Side-chain preferences of a minibinder against a bacterial DUF4433 domain-containing protein

Target sequence: MGALFHISDDPAIARFEPRMADGGVPLVWAIDAAHVAHYLLPRDCPRVCFRAGPAATPEDRARLIGPTAARAVVAIEAAWLARAASATLYCYTMPPEGFALRDEVAGYYVSALPAVPLAVRRIDDALAELLGHGVELRVTPSLWPLCDAVAASSLDFSCIRMRNAQPRGEGLGA

Starting minibinder, 66 residues: MTLLERLLKKFGSAEDVMEEIKKEGPQLLTSKEAKELLREVEESENPEAKRVFEENKDTIIDPPFP

In silico complex, binder last:
Amino acid sequence: MGALFHISDDPAIARFEPRMADGGVPLVWAIDAAHVAHYLLPRDCPRVCFRAGPAATPEDRARLIGPTAARAVVAIEAAWLARAASATLYCYTMPPEGFALRDEVAGYYVSALPAVPLAVRRIDDALAELLGHGVELRVTPSLWPLCDAVAASSLDFSCIRMRNAQPRGEGLGA
Amino acid sequence: MTLLERLLKKFGSAEDVMEEIKKEGPQLLTSKEAKELLREVEESENPEAKRVFEENKDTIIDPPFP
């Protein structure tokens, strides 16, 4: 198990407590290094993340990823670009104890134990750091057409905070 | 048995499955399982299940964290 992270806009988290909404097992969530760039954005920023996984067809890679050196694509809406560019985030390095892989595609790990972070690092230029992970940033007017195309494809994907995306059918992707 | 059939058997109805997805989110379905469920719904001949899951497709794609 490689390094695990939790990205937050809160600079002062001393301990991550297991949490649940409605009767599930309380858990602490962390993300691995390969997928941490999916979270180098403001908490509420909608994003569609995708990459060529083991099942990816050459046709889907060419159609949706294209001729890029990037290992993954992170797409955001144009309305969020200024906020993403100005965001201050905090990267918490999580202790390895108790964490187990939950979702290989999304890079999620979970623990039933409280977690005291090993370190915290302030990130003043989240987009620069996102790009430094070898990820391509795309800025598009509306995410839902891309989200639908990626979800129907052979690519690995994560759609995050899509409830905050421009609503479906607003003249751009209907 | 498909994932769709297992969920319907476990929870009783498409509405109850969607209630559990909203409640448990990524704890109930991994990214692979969400993708599989959407594909199975598209191919399903069960009109009640098809209607409910299609109306809630966005929640299946991006389930709320608990």

The site on the bacterial DUF4433 protein combined loops, strands and helices. Binder residues 23 to 32 lay against the target's loop at 21 to 27, W29, and the segment from R102 to V105. Binder residues 35 and 57 to 62 met the target between W144 and R168, while the binder's tail reached target A21, W29 and Y108. All structures and effects on binding described here came from a prediction model, not from laboratory tests. Each trial mutated the current lead and was compared with it.

Trial 1, S31N, was predicted to diminish binding greatly. In the binder's third helix, S31 had hydrogen-bonded to target D103 through both backbone and side chain and rested against target V105. The variant could not be placed reliably, but the larger asparagine may have been too bulky for this close approach.

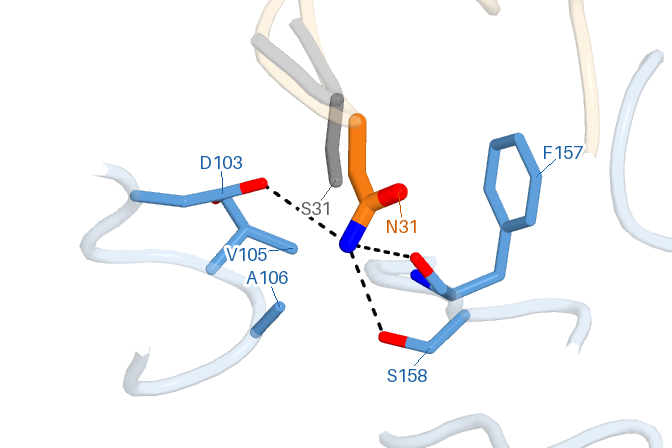
S31N near target D103, V105 and A106, with the old side chain in gray, the new one in orange and target residues in blue. The close-ups each come from a single predicted structure, whose polar contacts are dashed; the text follows the consensus of the predictions, so the two can differ.

In trial 2, L28M/S31A/P66V gave a much poorer predicted binder. Binder loop residue L28 had grazed target R102, S31 had bonded to target D103, and the terminal P66 had leaned on target A21. With no dependable model of the complex, the loss could not be assigned to any one mutation.

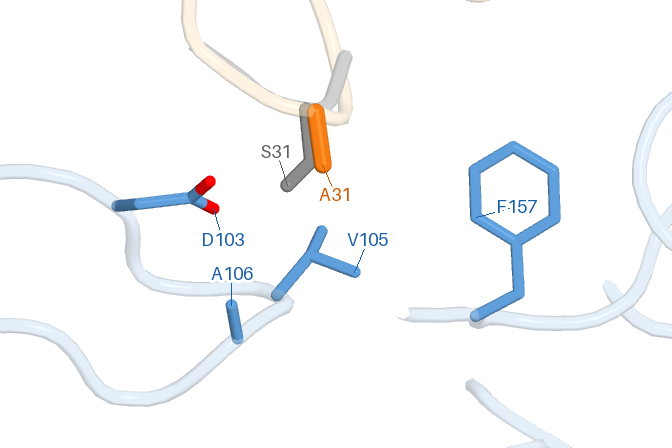
S31A with target D103, V105, A106 and F157.

Predicted affinity was lower with F65L in trial 3, and the binding mode became uncertain. In the binder's tail, F65 had nestled against target W29 and Y108. Leucine is also hydrophobic, but it probably could not replace a flat ring among these aromatic side chains.

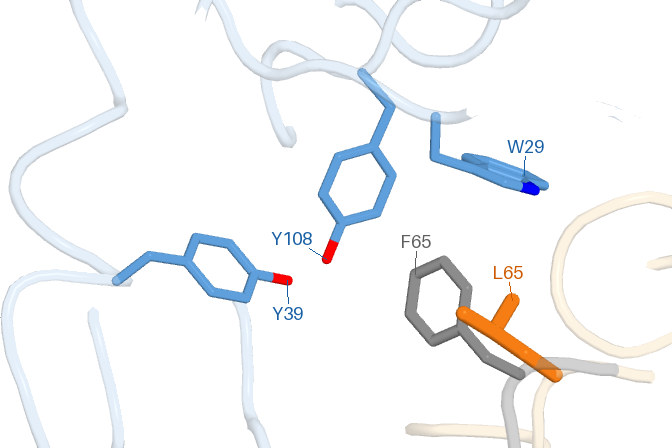
F65L laid onto the earlier design's pose, with target W29, Y39 and Y108.

Trial 4 combined E24L/E42K/P66N and was far superior by the score. In the binder's second helix, E24 had made no lasting contact, whereas L24 lay against target G23. Binder position 42 stayed clear of the target, and N66 brushed target R161 in place of the proline's contact with A21. Binder Q27 also gained contact with target V25, although binder D58 came near the like charge of target D148. Replacing an acid with leucine beside a loop containing target D22 may have helped, but no mutation was tested alone. All three were carried forward.

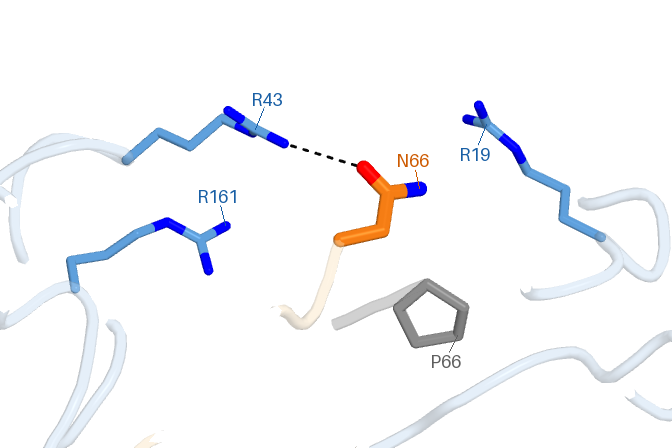
P66N with target R19, R43 and R161, the old binder laid onto the new pose.

L28F, in trial 5, was predicted to boost binding. Both leucine and phenylalanine only skimmed target R102, so local contacts did not explain the gain. Binder K35 newly touched target S154 and hydrogen-bonded to its backbone, suggesting a small shift in how the binder sat. This variant became the current lead.

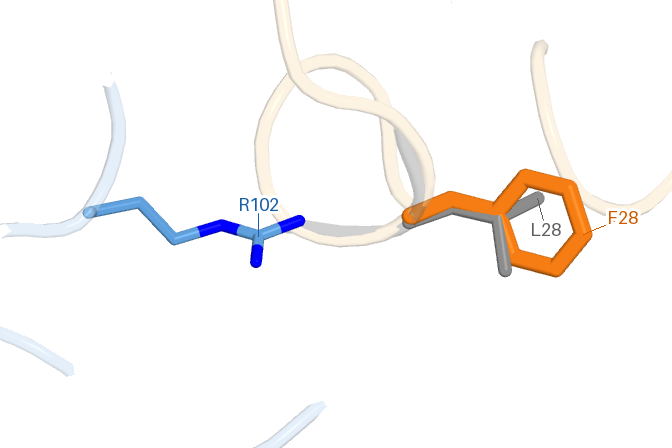
L28F beside target R102.

Trial 6 introduced K23T/Q27E/D58E, and predicted affinity was much lower. Binder K23 had rested on target D22, while Q27 had lain along target G24, V25 and L27 and bonded to the V25 backbone and R102. In the binder's fourth helix, D58 had touched target W144 and formed a salt bridge with R168. No reliable complex emerged. Trading a positive charge for a negative one near target D22 was a possible cause, as was lengthening an acid near target D148.

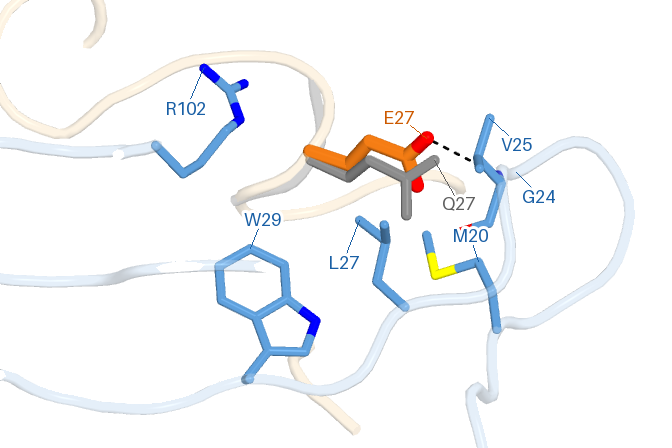
Q27E with target G24, V25, L27, W29 and R102.

The K35N/I61V/D62N variant of trial 7 was inferior by the score. Binder N35 kept contact with target F157 but lost the lysine's hydrogen bonds to the S154 and L155 backbone, probably for lack of reach. V61 retained target C159 but left A151. N62 kept its bond to the target R161 backbone, yet lost the aspartate's bond to M162 and its contact with I160. Any of these losses could have contributed.

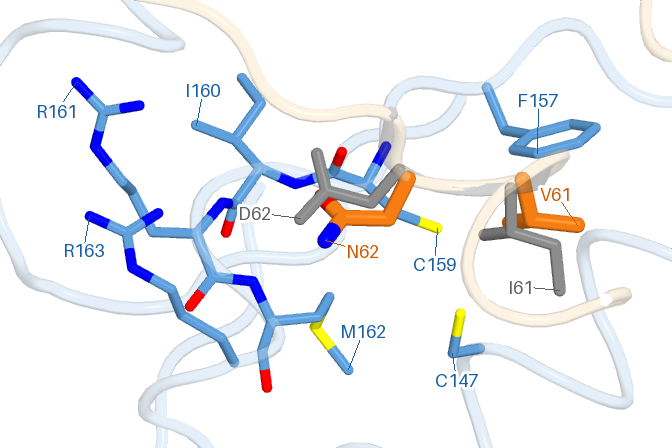
D62N and I61V with target C147, F157, C159, I160, R161 and M162.

In trial 8, L29A was predicted to diminish binding sharply, leaving no trustworthy placement. Binder L29 had made only glancing contact with target R102, too little to account for the result. Its bulk may instead have supported the binder loop that presented P26 and Q27.

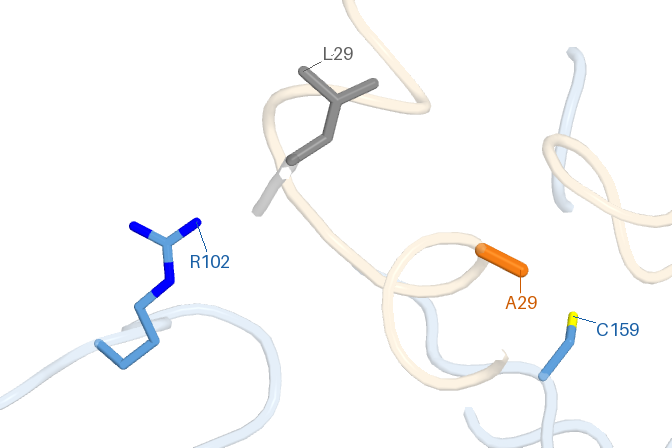
L29A laid onto the earlier design's pose, with target R102 and C159.

K23A/Q27I/N66Y made a far poorer predicted binder in trial 9. Binder A23 scarcely reached target D22. I27 kept the backbone bond to target R102 and touched L27 and W29, but it left G24 and V25, and its nonpolar side chain could not hydrogen-bond to the V25 backbone. Y66 brushed target Y39, Y108 and R161, whereas N66 in the current lead grazed R43. A looser hold on the target loop was a plausible explanation, though the mutations were not separated.

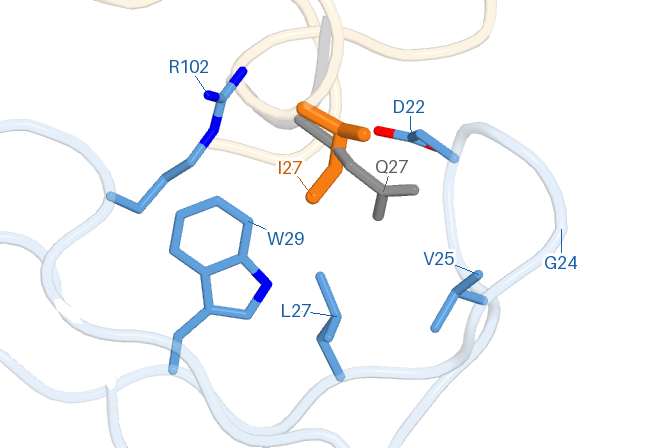
Q27I with target D22, G24, V25, L27, W29 and R102.

Trial 10 tested S31A alone and left predicted affinity essentially unchanged. Alanine gave up the side-chain bond to target D103 but kept the backbone bond and the contact with V105. Nearby, binder T30 met target D103, and binder K32 touched V105 and formed a salt bridge with E104. The hydroxyl thus appeared dispensable in the current lead, which nevertheless kept its serine.

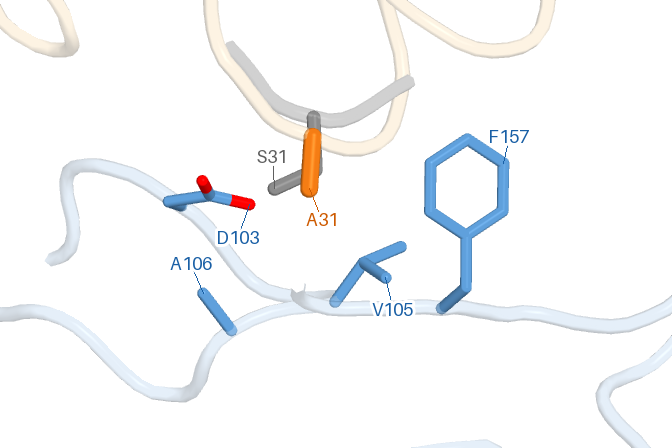
S31A with target D103, V105, A106 and F157.

With S31G in trial 11, predicted affinity was lower. The backbone bond to target D103 persisted, and binder T30 and K32 made the same new contacts as with alanine, but glycine no longer touched target V105. Position 31 therefore seemed to need a small side chain, although glycine's flexibility may also have weakened the helix.

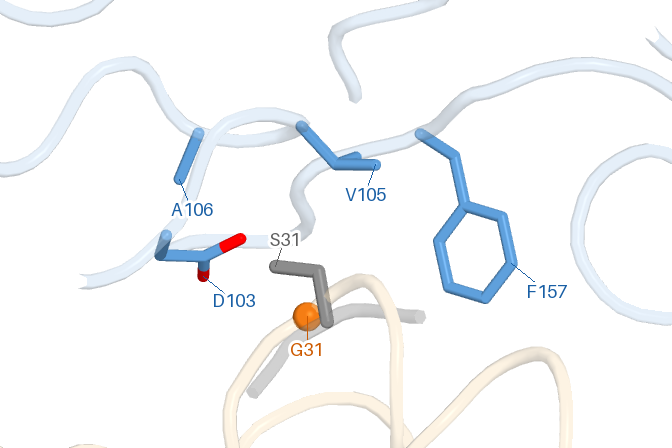
S31G with target D103, V105, A106 and F157.

Trial 12, K10E/F65P/N66D, yielded a poorer predicted binder. Position 10, in the binder's first helix, was away from the interface before and after. Binder F65 had contacted target W29 and Y108 and bonded through its backbone to R161, whereas neither P65 nor D66 held any steady contact. Binder Q27 gained contact with target W29, but this apparently did not make up for the detached tail.

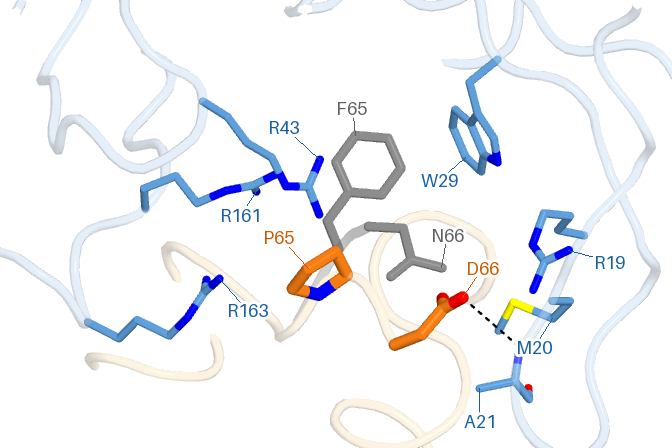
F65P and N66D with target R19, A21, W29, R43, R161 and R163.

K23Y/L24K/F65Y was inferior by the score in trial 13. Binder Y23 lay against target G23 instead of D22, and K24, like the leucine before it, touched that loop only lightly. Y65 rested on target R161 and left W29 and Y108, while binder Q27 again reached W29. The added hydroxyl may have fitted the aromatic site poorly, but the other mutations could also have been responsible.

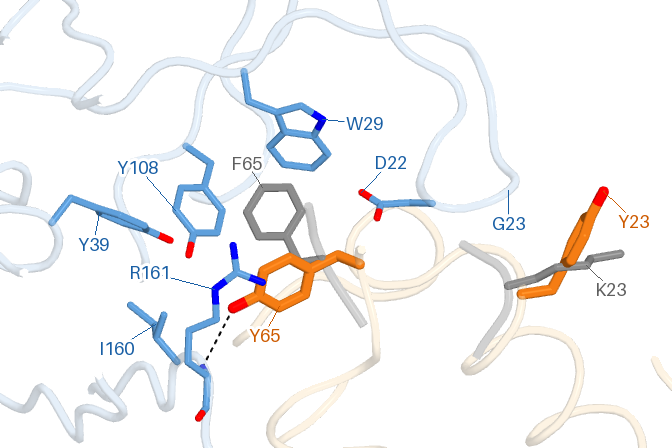
F65Y and K23Y with target D22, G23, W29, Y39, Y108 and R161.

In trial 14, F28M/I61V/N66T scored about level with the current lead and was not adopted. Binder M28 still grazed target R102, V61 moved from target A151 and C159 to W144 and C147, and T66 met target A21. Binder T30 lost contact with target R102, and F65 lost its backbone bond to R161. The tolerance of valine here hinted that K35N or D62N mattered more in trial 7.

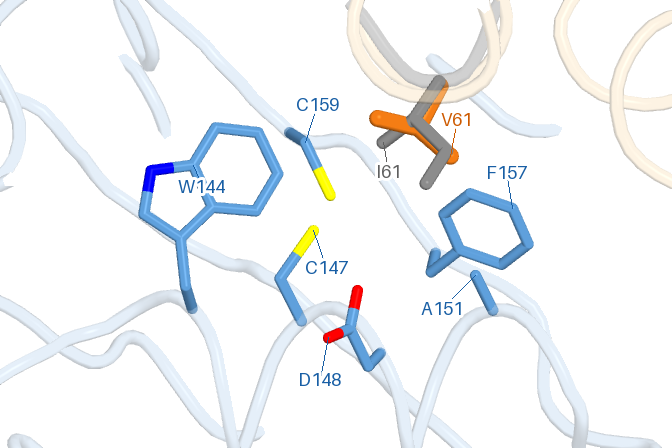
I61V with target W144, C147, A151 and C159.

Trial 15, E20Q/F65P/N66D, was predicted to diminish binding. Binder position 20 made no lasting contact with either side chain, and P65 again lost the phenylalanine's contacts. Binder D66 formed salt bridges with target R161 and R163, and I61 gained target C147, but these additions apparently could not replace the aromatic ring.

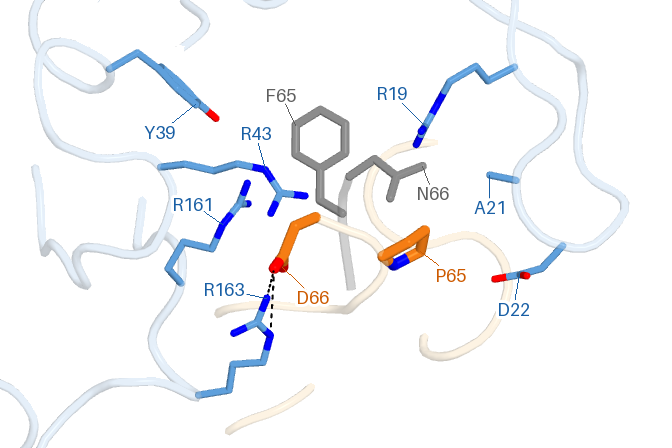
F65P and N66D with target R19, Y39, R43, R161 and R163.

N66D alone, in trial 16, made no appreciable difference to predicted affinity and was not retained. Where asparagine had brushed target R43, aspartate formed a salt bridge with it and a backbone hydrogen bond to target R19. Such pairings may be worth little at a mobile chain end. This result pointed to F65P as the likely cause of the losses in trials 12 and 15.

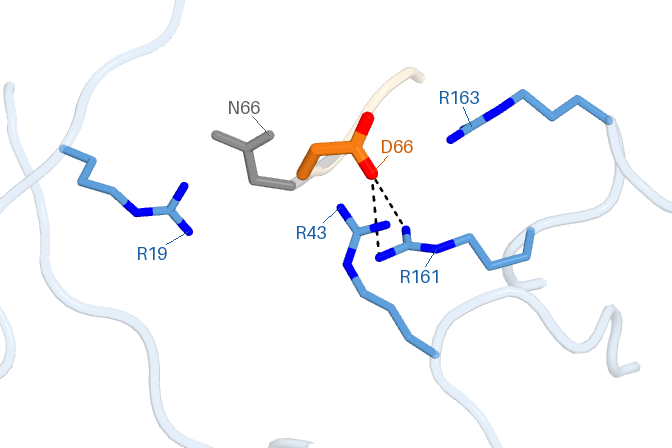
N66D with target R19, R43, R161 and R163.

The best design was that of trial 5, carrying E24L/L28F/E42K/P66N. It was a far better predicted binder than the start, with a confidently modelled interface.

Final sequence: MTLLERLLKKFGSAEDVMEEIKKLGPQFLTSKEAKELLREVKESENPEAKRVFEENKDTIIDPPFN

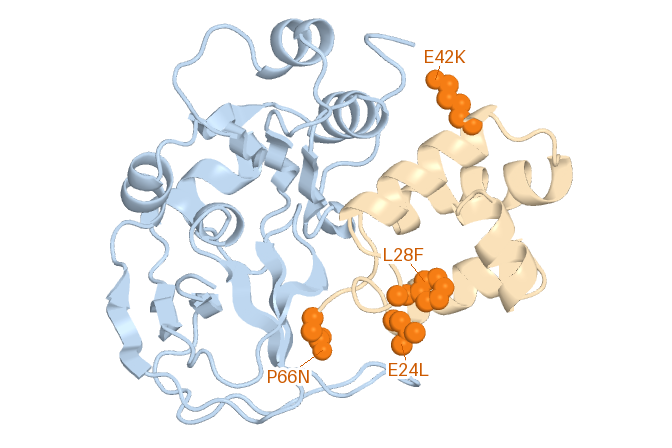
The final complex, with the target in pale blue, the binder in pale orange and side chains that differ from the start as orange spheres.

For this target, the predictions favored phenylalanine at binder position 65 against target W29 and Y108, serine or alanine at 31 against target D103 and V105, and leucine over alanine at 29. They favored phenylalanine over leucine at 28, and L24, K42 and N66 as a group. The modelled interface also relied on binder K23, P26 and Q27 around the target's D22 loop, W29 and R102. Binder K35 and D62 offered hydrogen bonds to target backbone, K57 and D58 paired with target D148 and R168, and I61 supplied an aliphatic contact with target C159. These positions were changed only in combination or not at all, so their individual importance remained uncertain. The predictions argued against asparagine or glycine at 31, against giving up the phenylalanine at 65, and against relying on terminal salt bridges to compensate for its loss.